# Mutating a minibinder against Haematobacter 3-dehydroquinate dehydratase

Target, 3-dehydroquinate dehydratase from Haematobacter (possibly one domain of it): MTRLATVAYHAGQSPDGAILSAVRGLPGVRGYVQARREDGGLALLDVADGTLVPLGGPAGSGCRLDPAALDHAAAGLQAHLTPPPSLLVLNRFGDSEAAGFGFRPLLETAVEAGIPVLLAVADTRLALWLAYAGEMGETLPCSGEAVSAWAARLVVRS

Starting binder, 86 residues: MKKNPKDFEEIFFEKLNLIHEGEEKGMPPEEAREILKELLEVIAKNIDKMTKSQKRGLIPVLEIIGKQFGAEDEVKEKIEKLKKSI

Predicted starting complex, target first:
Amino acid sequence: MTRLATVAYHAGQSPDGAILSAVRGLPGVRGYVQARREDGGLALLDVADGTLVPLGGPAGSGCRLDPAALDHAAAGLQAHLTPPPSLLVLNRFGDSEAAGFGFRPLLETAVEAGIPVLLAVADTRLALWLAYAGEMGETLPCSGEAVSAWAARLVVRS
Amino acid sequence: MKKNPKDFEEIFFEKLNLIHEGEEKGMPPEEAREILKELLEVIAKNIDKMTKSQKRGLIPVLEIIGKQFGAEDEVKEKIEKLKKSI
Repeated sequence: MTRLATVAYHAGQSPDGAILSAVRGLPGVRGYVQARREDGGLALLDVADGTLVPLGGPAGSGCRLDPAALDHAAAGLQAHLTPPPSLLVLNRFGDSEAAGFGFRPLLETAVEAGIPVLLAVADTRLALWLAYAGEMGETLPCSGEAVSAWAARLVVRS
Repeated sequence: MKKNPKDFEEIFFEKLNLIHEGEEKGMPPEEAREILKELLEVIAKNIDKMTKSQKRGLIPVLEIIGKQFGAEDEVKEKIEKLKKSI
């Protein structure tokens, strides 16, 4: 029932690019990947329409990550669970998520609702993901091809 | 007395983000340990505001960060405090 995957990536790889290339053109996909703005600040990139949602101030401003912005983005994405998306992309599972913050509450809601979920995890944090997800999830290499193959299995082969 | 301090979660996210970016860019270990000390102080001051689930999730995070920066002894005391408070 649960279709949960994470894209494991090393420094220098683009899990955001791999995910975007795989989900572009699929109907009913909602969620975010990470992006950088021109001012160097972090943002979420909406996978459905390409909108950038700032996560904090410009690089060097002293407010690089605003937890209220993350919570607001998660709350906004909550509204898109009805009707359920075909796939929910939840950015990353990192230290914040491992500690129960960030996108973790939304991840748990989506899994409980049977909504397929995809997110990225840095290789240095893969152990946190495995401890959290156990055997529920699948770990994918960081490539558009691997993500596309996984997504094709979601469309059901009866 | 203090100026309007950032919320616990805001400081927590800020310090974790700095540590993660420093890992990718090769931050000097001494700088990373200072950020970690600040994170540990925030945790100590706010431990009673954390849920059991948050405390359980934070423990392995601290283990990883402590090992990465050679600060296992510094995080060990906080980890034991978190475990005791669960």

The binder meets the target through its helices 1 and 3. The site includes a largely nonpolar patch around target L65, P67, A99 and F101, along with L128 and charged residues such as R64, D71, D95 and R125. All structures and binding outcomes here are computational estimates, and none has been measured.

Each variant is built on the running best and compared with it. Mutations always refer to the binder.

## G57S

G57, in helix 3, only grazes target A98 and A99. What happens if it becomes serine?

Result: The predicted effect is negative, and G57 stays. The variant cannot be placed on the target with confidence. Perhaps even a small side chain crowds the approach to the two alanines.

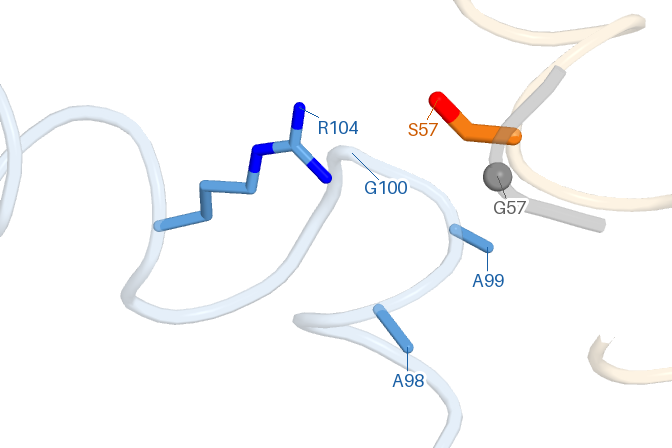
G57S near target A98, A99, G100 and R104, with the old side chain in gray, the new one in orange and target residues in blue. Here and below, any dashes link polar atoms that lie close in one sampled model; some don't hold up in repeat predictions, and the text doesn't count them.

## I65Y

I65, in helix 3, makes marginal contact with target D95 and R125. How does tyrosine fare here?

Result: It is predicted to stabilize the complex greatly, and I65Y enters the running best. Y65 hydrogen-bonds to target D95, and binder L16 and N17 gain contact with target S96 and R64, although binder Q68 loses its bond to target R125. The likely advantage is a longer side chain whose hydroxyl can reach a carboxylate.

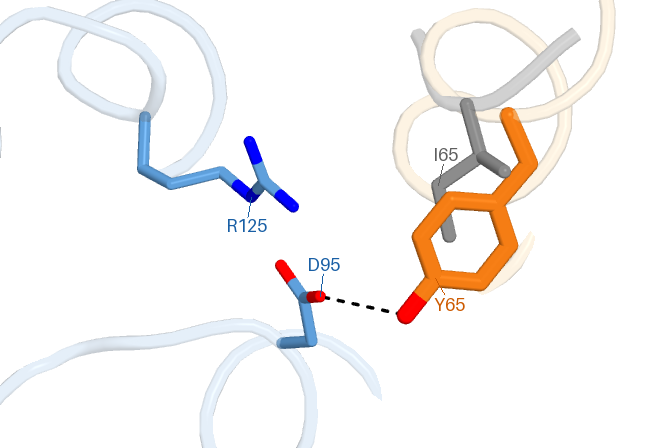
I65Y with target D95 and R125.

## H20V

H20, in helix 1, hydrogen-bonds to target D95. What does valine do in its place?

Result: The mutation is expected to hurt badly and is dropped. V20 rests against target R64 instead, and binder E21 loses its salt bridge to that arginine. Valine has no polar group to offer D95, which probably explains much of the loss.

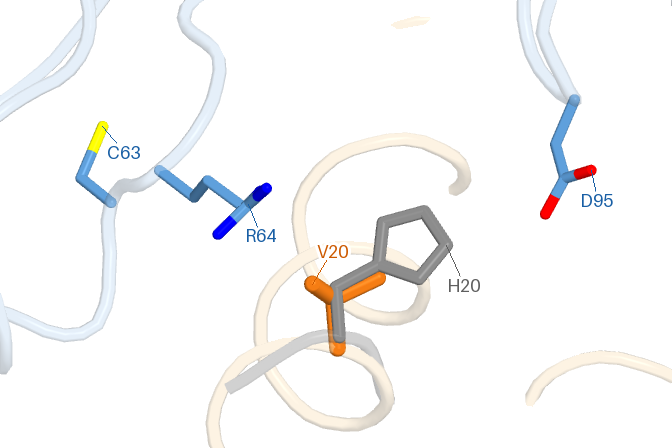
H20V with target C63, R64 and D95.

## E9H/E10N/G57V

In helix 1, E9 lies against target P67 and F101, close to the like charge of target D71, while E10 brushes P67. G57 skims target A98 and A99. What follows from changing all three?

Result: The predicted effect is strongly negative, so none is kept. No reliable binding arrangement emerges. Crowding at position 57 would fit the serine result, but the blame cannot be assigned to one mutation.

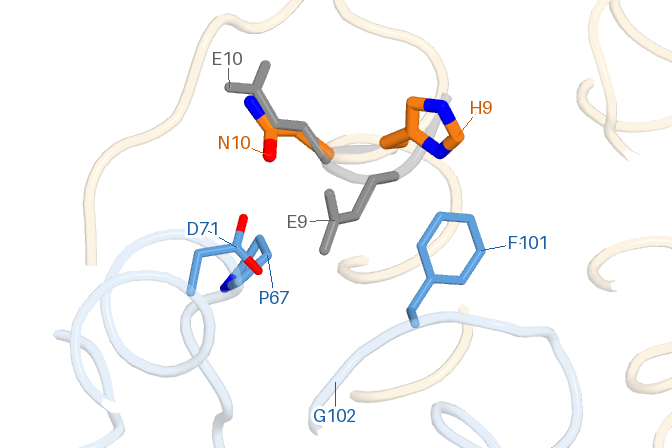
E9H and E10N, with the variant laid onto the earlier design's pose, near target P67, D71, F101 and G102.

## L58F

L58, in helix 3, lightly touches target A98 and A99. How does an aromatic ring compare?

Result: L58F is predicted to destabilize the complex, and leucine remains. F58 does sit against target A99, so the contacts leave the loss unexplained. The ring may be an awkward shape for this spot.

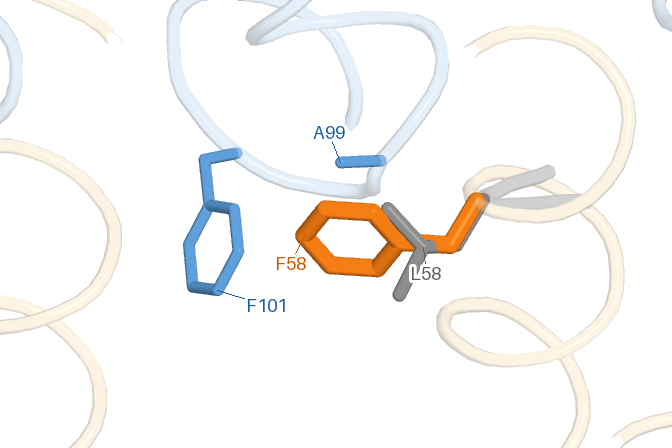
L58F with target A99 and F101.

## I64V

I64, in helix 3, leans on target R125 and L128. What is the effect of trimming it by one carbon?

Result: The trim is expected to help, and I64V is carried forward. V64 keeps both partners. Binder E23 gains a salt bridge to target R125, and binder L58 and P60 settle against target A99 and A131, while binder V61 leaves target D95. The smaller side chain may let helix 3 seat more snugly.

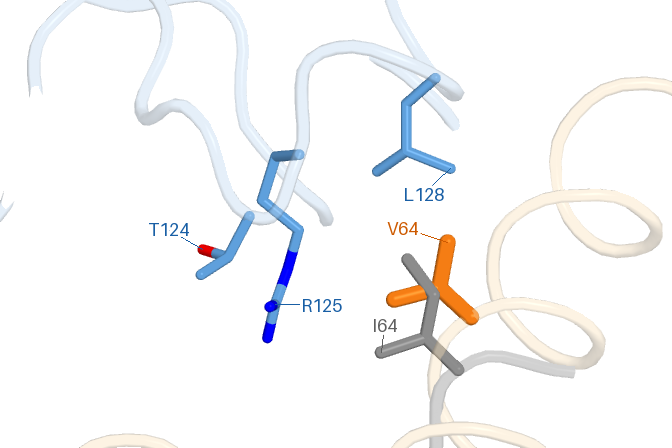
I64V with target T124, R125 and L128.

## V42L

Binder V42, in helix 2, has no consistent contact with the target. Does it matter if it becomes leucine?

Result: The predicted effect is large and negative, so V42 stays. The leucine also remains off the interface, yet links between binder E24 and target R36, binder L58 and target A99, and binder Q68 and target R125 disappear. Added bulk may disturb how the binder's helices fit together.

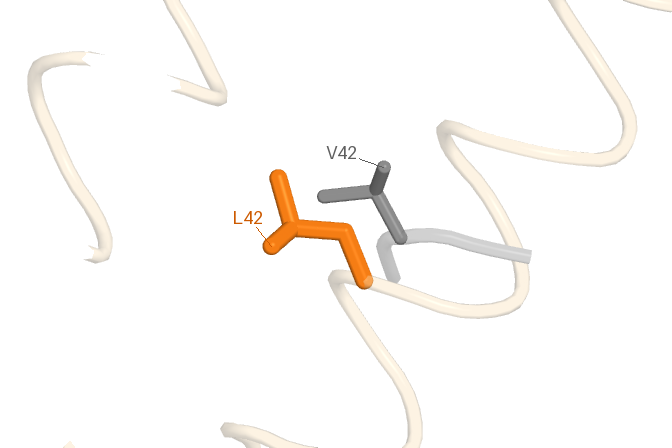
V42L, with no target residue close enough to be drawn.

## F13L

F13, in helix 1, nestles among target L65, P67, L70, S96 and F101. How does leucine perform there?

Result: F13L is predicted to destabilize the complex severely and is discarded. L13 retains target P67, S96 and F101 but no longer reaches L65 or L70. Binder N17 also loses its hydrogen bond to the backbone of target L65. This broad, mostly nonpolar patch seems to need the full ring.

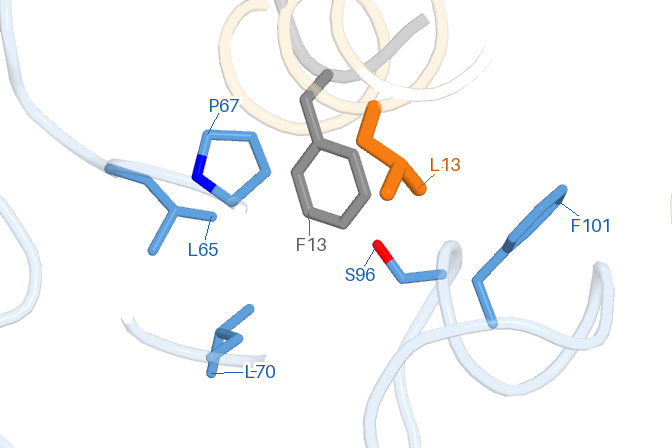
F13L with target L65, P67, L70, S96 and F101.

## R56E

R56, in helix 3, has no regular partner on the target. What does reversing its charge do?

Result: The predicted effect is neutral, and the running best keeps R56. E56 finds no partner either, though binder P60 loses touch with target L128. Charge here apparently matters little in this arrangement.

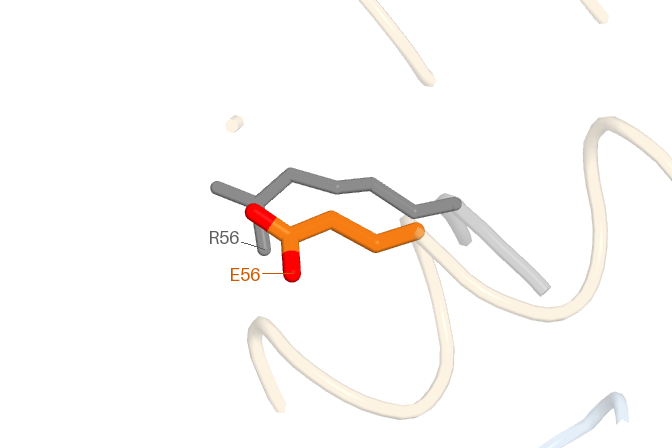
R56E, with no target residue near enough to show.

## E9A

E9 contacts target P67 and F101 while sitting near the negative charge of target D71. What happens with a small, uncharged alanine?

Result: The change is expected to hurt, and E9 is retained. A9 touches target F101 but not P67, and binder L58 comes away from target A99. The packing supplied by glutamate's longer side chain plausibly outweighs any repulsion from D71.

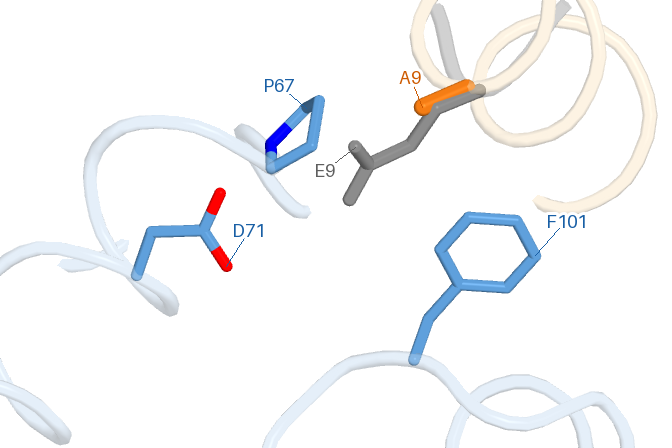
E9A with target P67, D71 and F101.

## H20V with I64V/I65Y in place

In the present running best, H20 both rests against target D95 and hydrogen-bonds to it. How does valine fare in this setting?

Result: Again the predicted effect is strongly negative, and histidine stays. V20 contacts target R64, which exchanges its salt bridge with binder E21 for one with binder E24. Binder L16 loses target S96. The repeated result supports the inference that histidine's pairing with D95 matters.

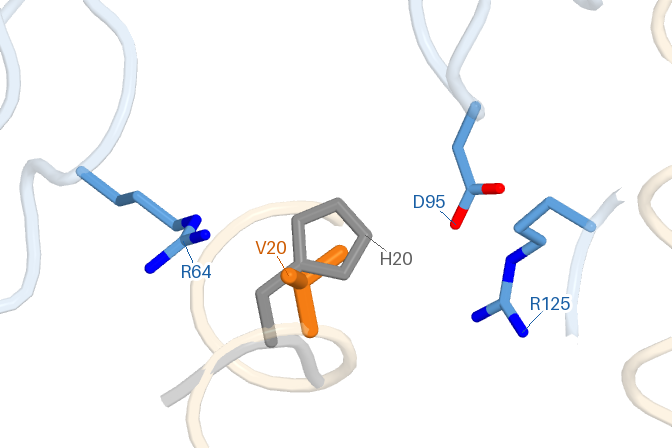
H20V with target R64, D95 and R125.

## E9D/E10D/E21M

Along helix 1, E9 touches target P67 and F101, E10 grazes P67, and E21 forms a salt bridge with target R64. What comes of shortening the first two and making the third nonpolar?

Result: Together they are expected to hurt considerably, and all are dropped. The binder changes position. M21 meets target L42, C63 and L65 but gives up the salt bridge, D9 keeps F101 without P67, and D10 still grazes P67. Binder F12 and F13 lose target A99 and F101, respectively. Disrupted aromatic packing may be the cost, though no single mutation can be blamed.

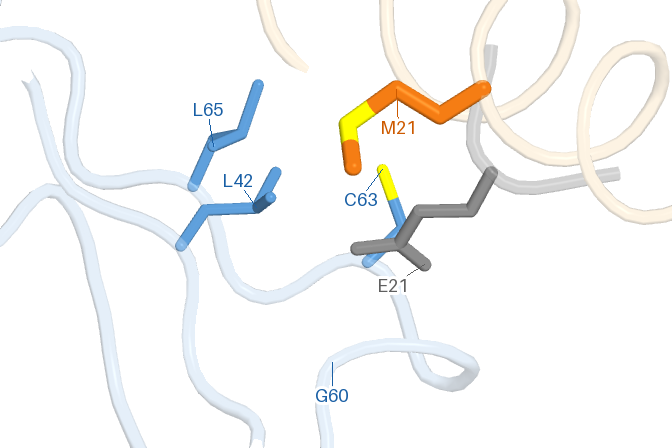
E21M, with the old binder laid onto the new pose, near target L42, G60, C63 and L65.

## Q54E

Q54, in helix 3, lies against target F101. What if its amide becomes a carboxylate?

Result: The predicted effect is negative, so Q54 remains. E54 still touches target F101, but binder P60 and V64 lose target L128 and R125, respectively. A charge is probably less suitable than a neutral amide beside this nonpolar ring.

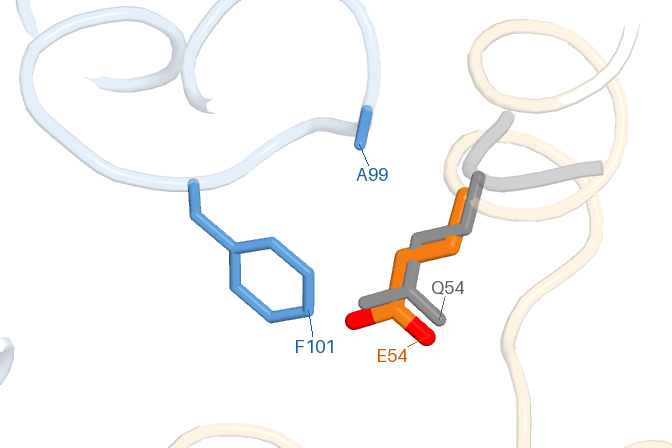
Q54E with target A99 and F101.

## L18P/P60G/Q68I

L18, in helix 1, brushes target R64. In helix 3, P60 sits against target L128 and A131, and Q68 hydrogen-bonds to target R125. How do these three mutations act together?

Result: The combination is predicted to stabilize the complex and becomes the running best. P18 and I68 have no lasting target contact, and G60 only skims L128 and A131. The binder repositions: its H20 and E24 now meet target R125, E24 through a salt bridge, while its F12 loses target A99 and its F13 loses target L65 and L70. The gain may come from this new seating, but no mutation can be credited individually.

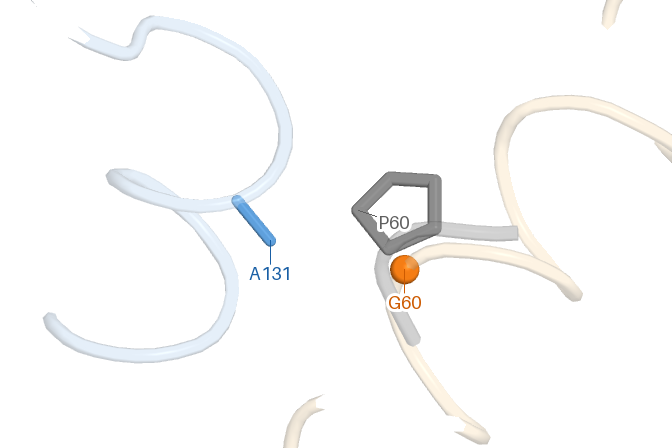
P60G, with the old binder laid onto the new pose, near target A131.

## L58I

L58 now rests on target A99. What changes with isoleucine, which is the same size but branches nearer the backbone?

Result: L58I is expected to help and is kept. I58 holds on to target A99, and binder F12 and V61 join it there, although binder E23 loses its salt bridge to target R125. Given the phenylalanine result, shape probably counts for more than bulk here.

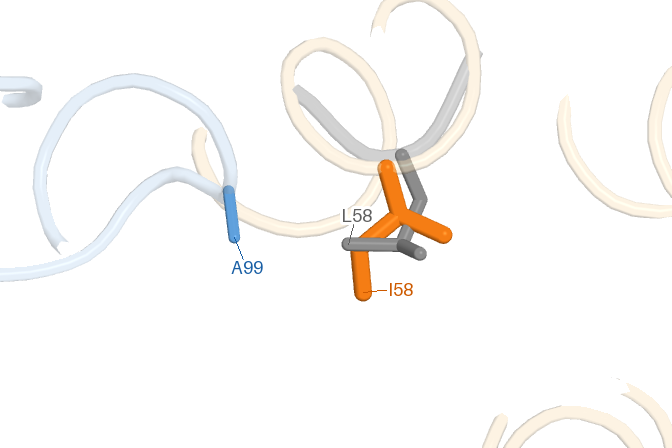
L58I with target A99.

## The final design

The overall best carries L18P/L58I/P60G/I64V/I65Y/Q68I. It is predicted to bind far better than the starting design, with a confidently modelled interface.

Final binder: MKKNPKDFEEIFFEKLNPIHEGEEKGMPPEEAREILKELLEVIAKNIDKMTKSQKRGIIGVLEVYGKIFGAEDEVKEKIEKLKKSI

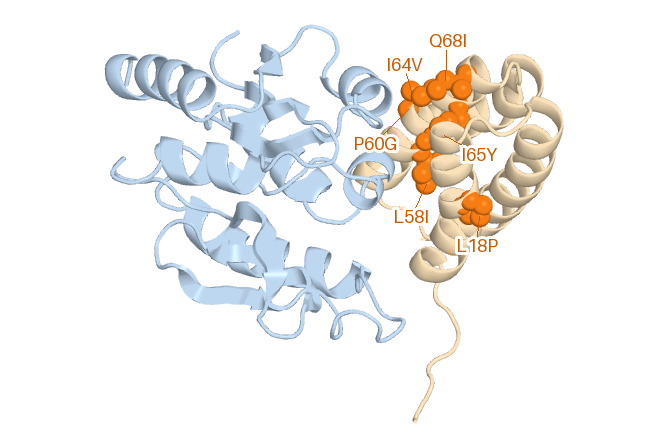
The whole final complex, with the target in pale blue, the binder in pale orange and side chains that differ from the start as orange spheres.

## What this target wants from a binder

The predictions favor nonpolar packing around target A99 and F101. Binder F8, F12 and F13 supply aromatic rings there, I58 and V61 add compact branched side chains, and Q54 offers a neutral amide. Glutamate is favored over alanine at binder position 9, despite nearby target D71.

Near target D95, R125 and L128, the predictions favor histidine at binder position 20, valine at 64 and tyrosine at 65. In the final model, H20 lies against D95 and R125 and Y65 against L128, so their earlier hydrogen bonds to D95 need not be their whole contribution. Binder E24 forms a salt bridge with target R125. Binder S53 and R56 pair with target E108, so the earlier tolerance of R56E may no longer hold.

The predictions argue against adding a side chain at binder position 57, shrinking F13, putting valine at 20, placing a negative charge at 54 or a ring at 58, and enlarging V42, even though it lies away from the interface.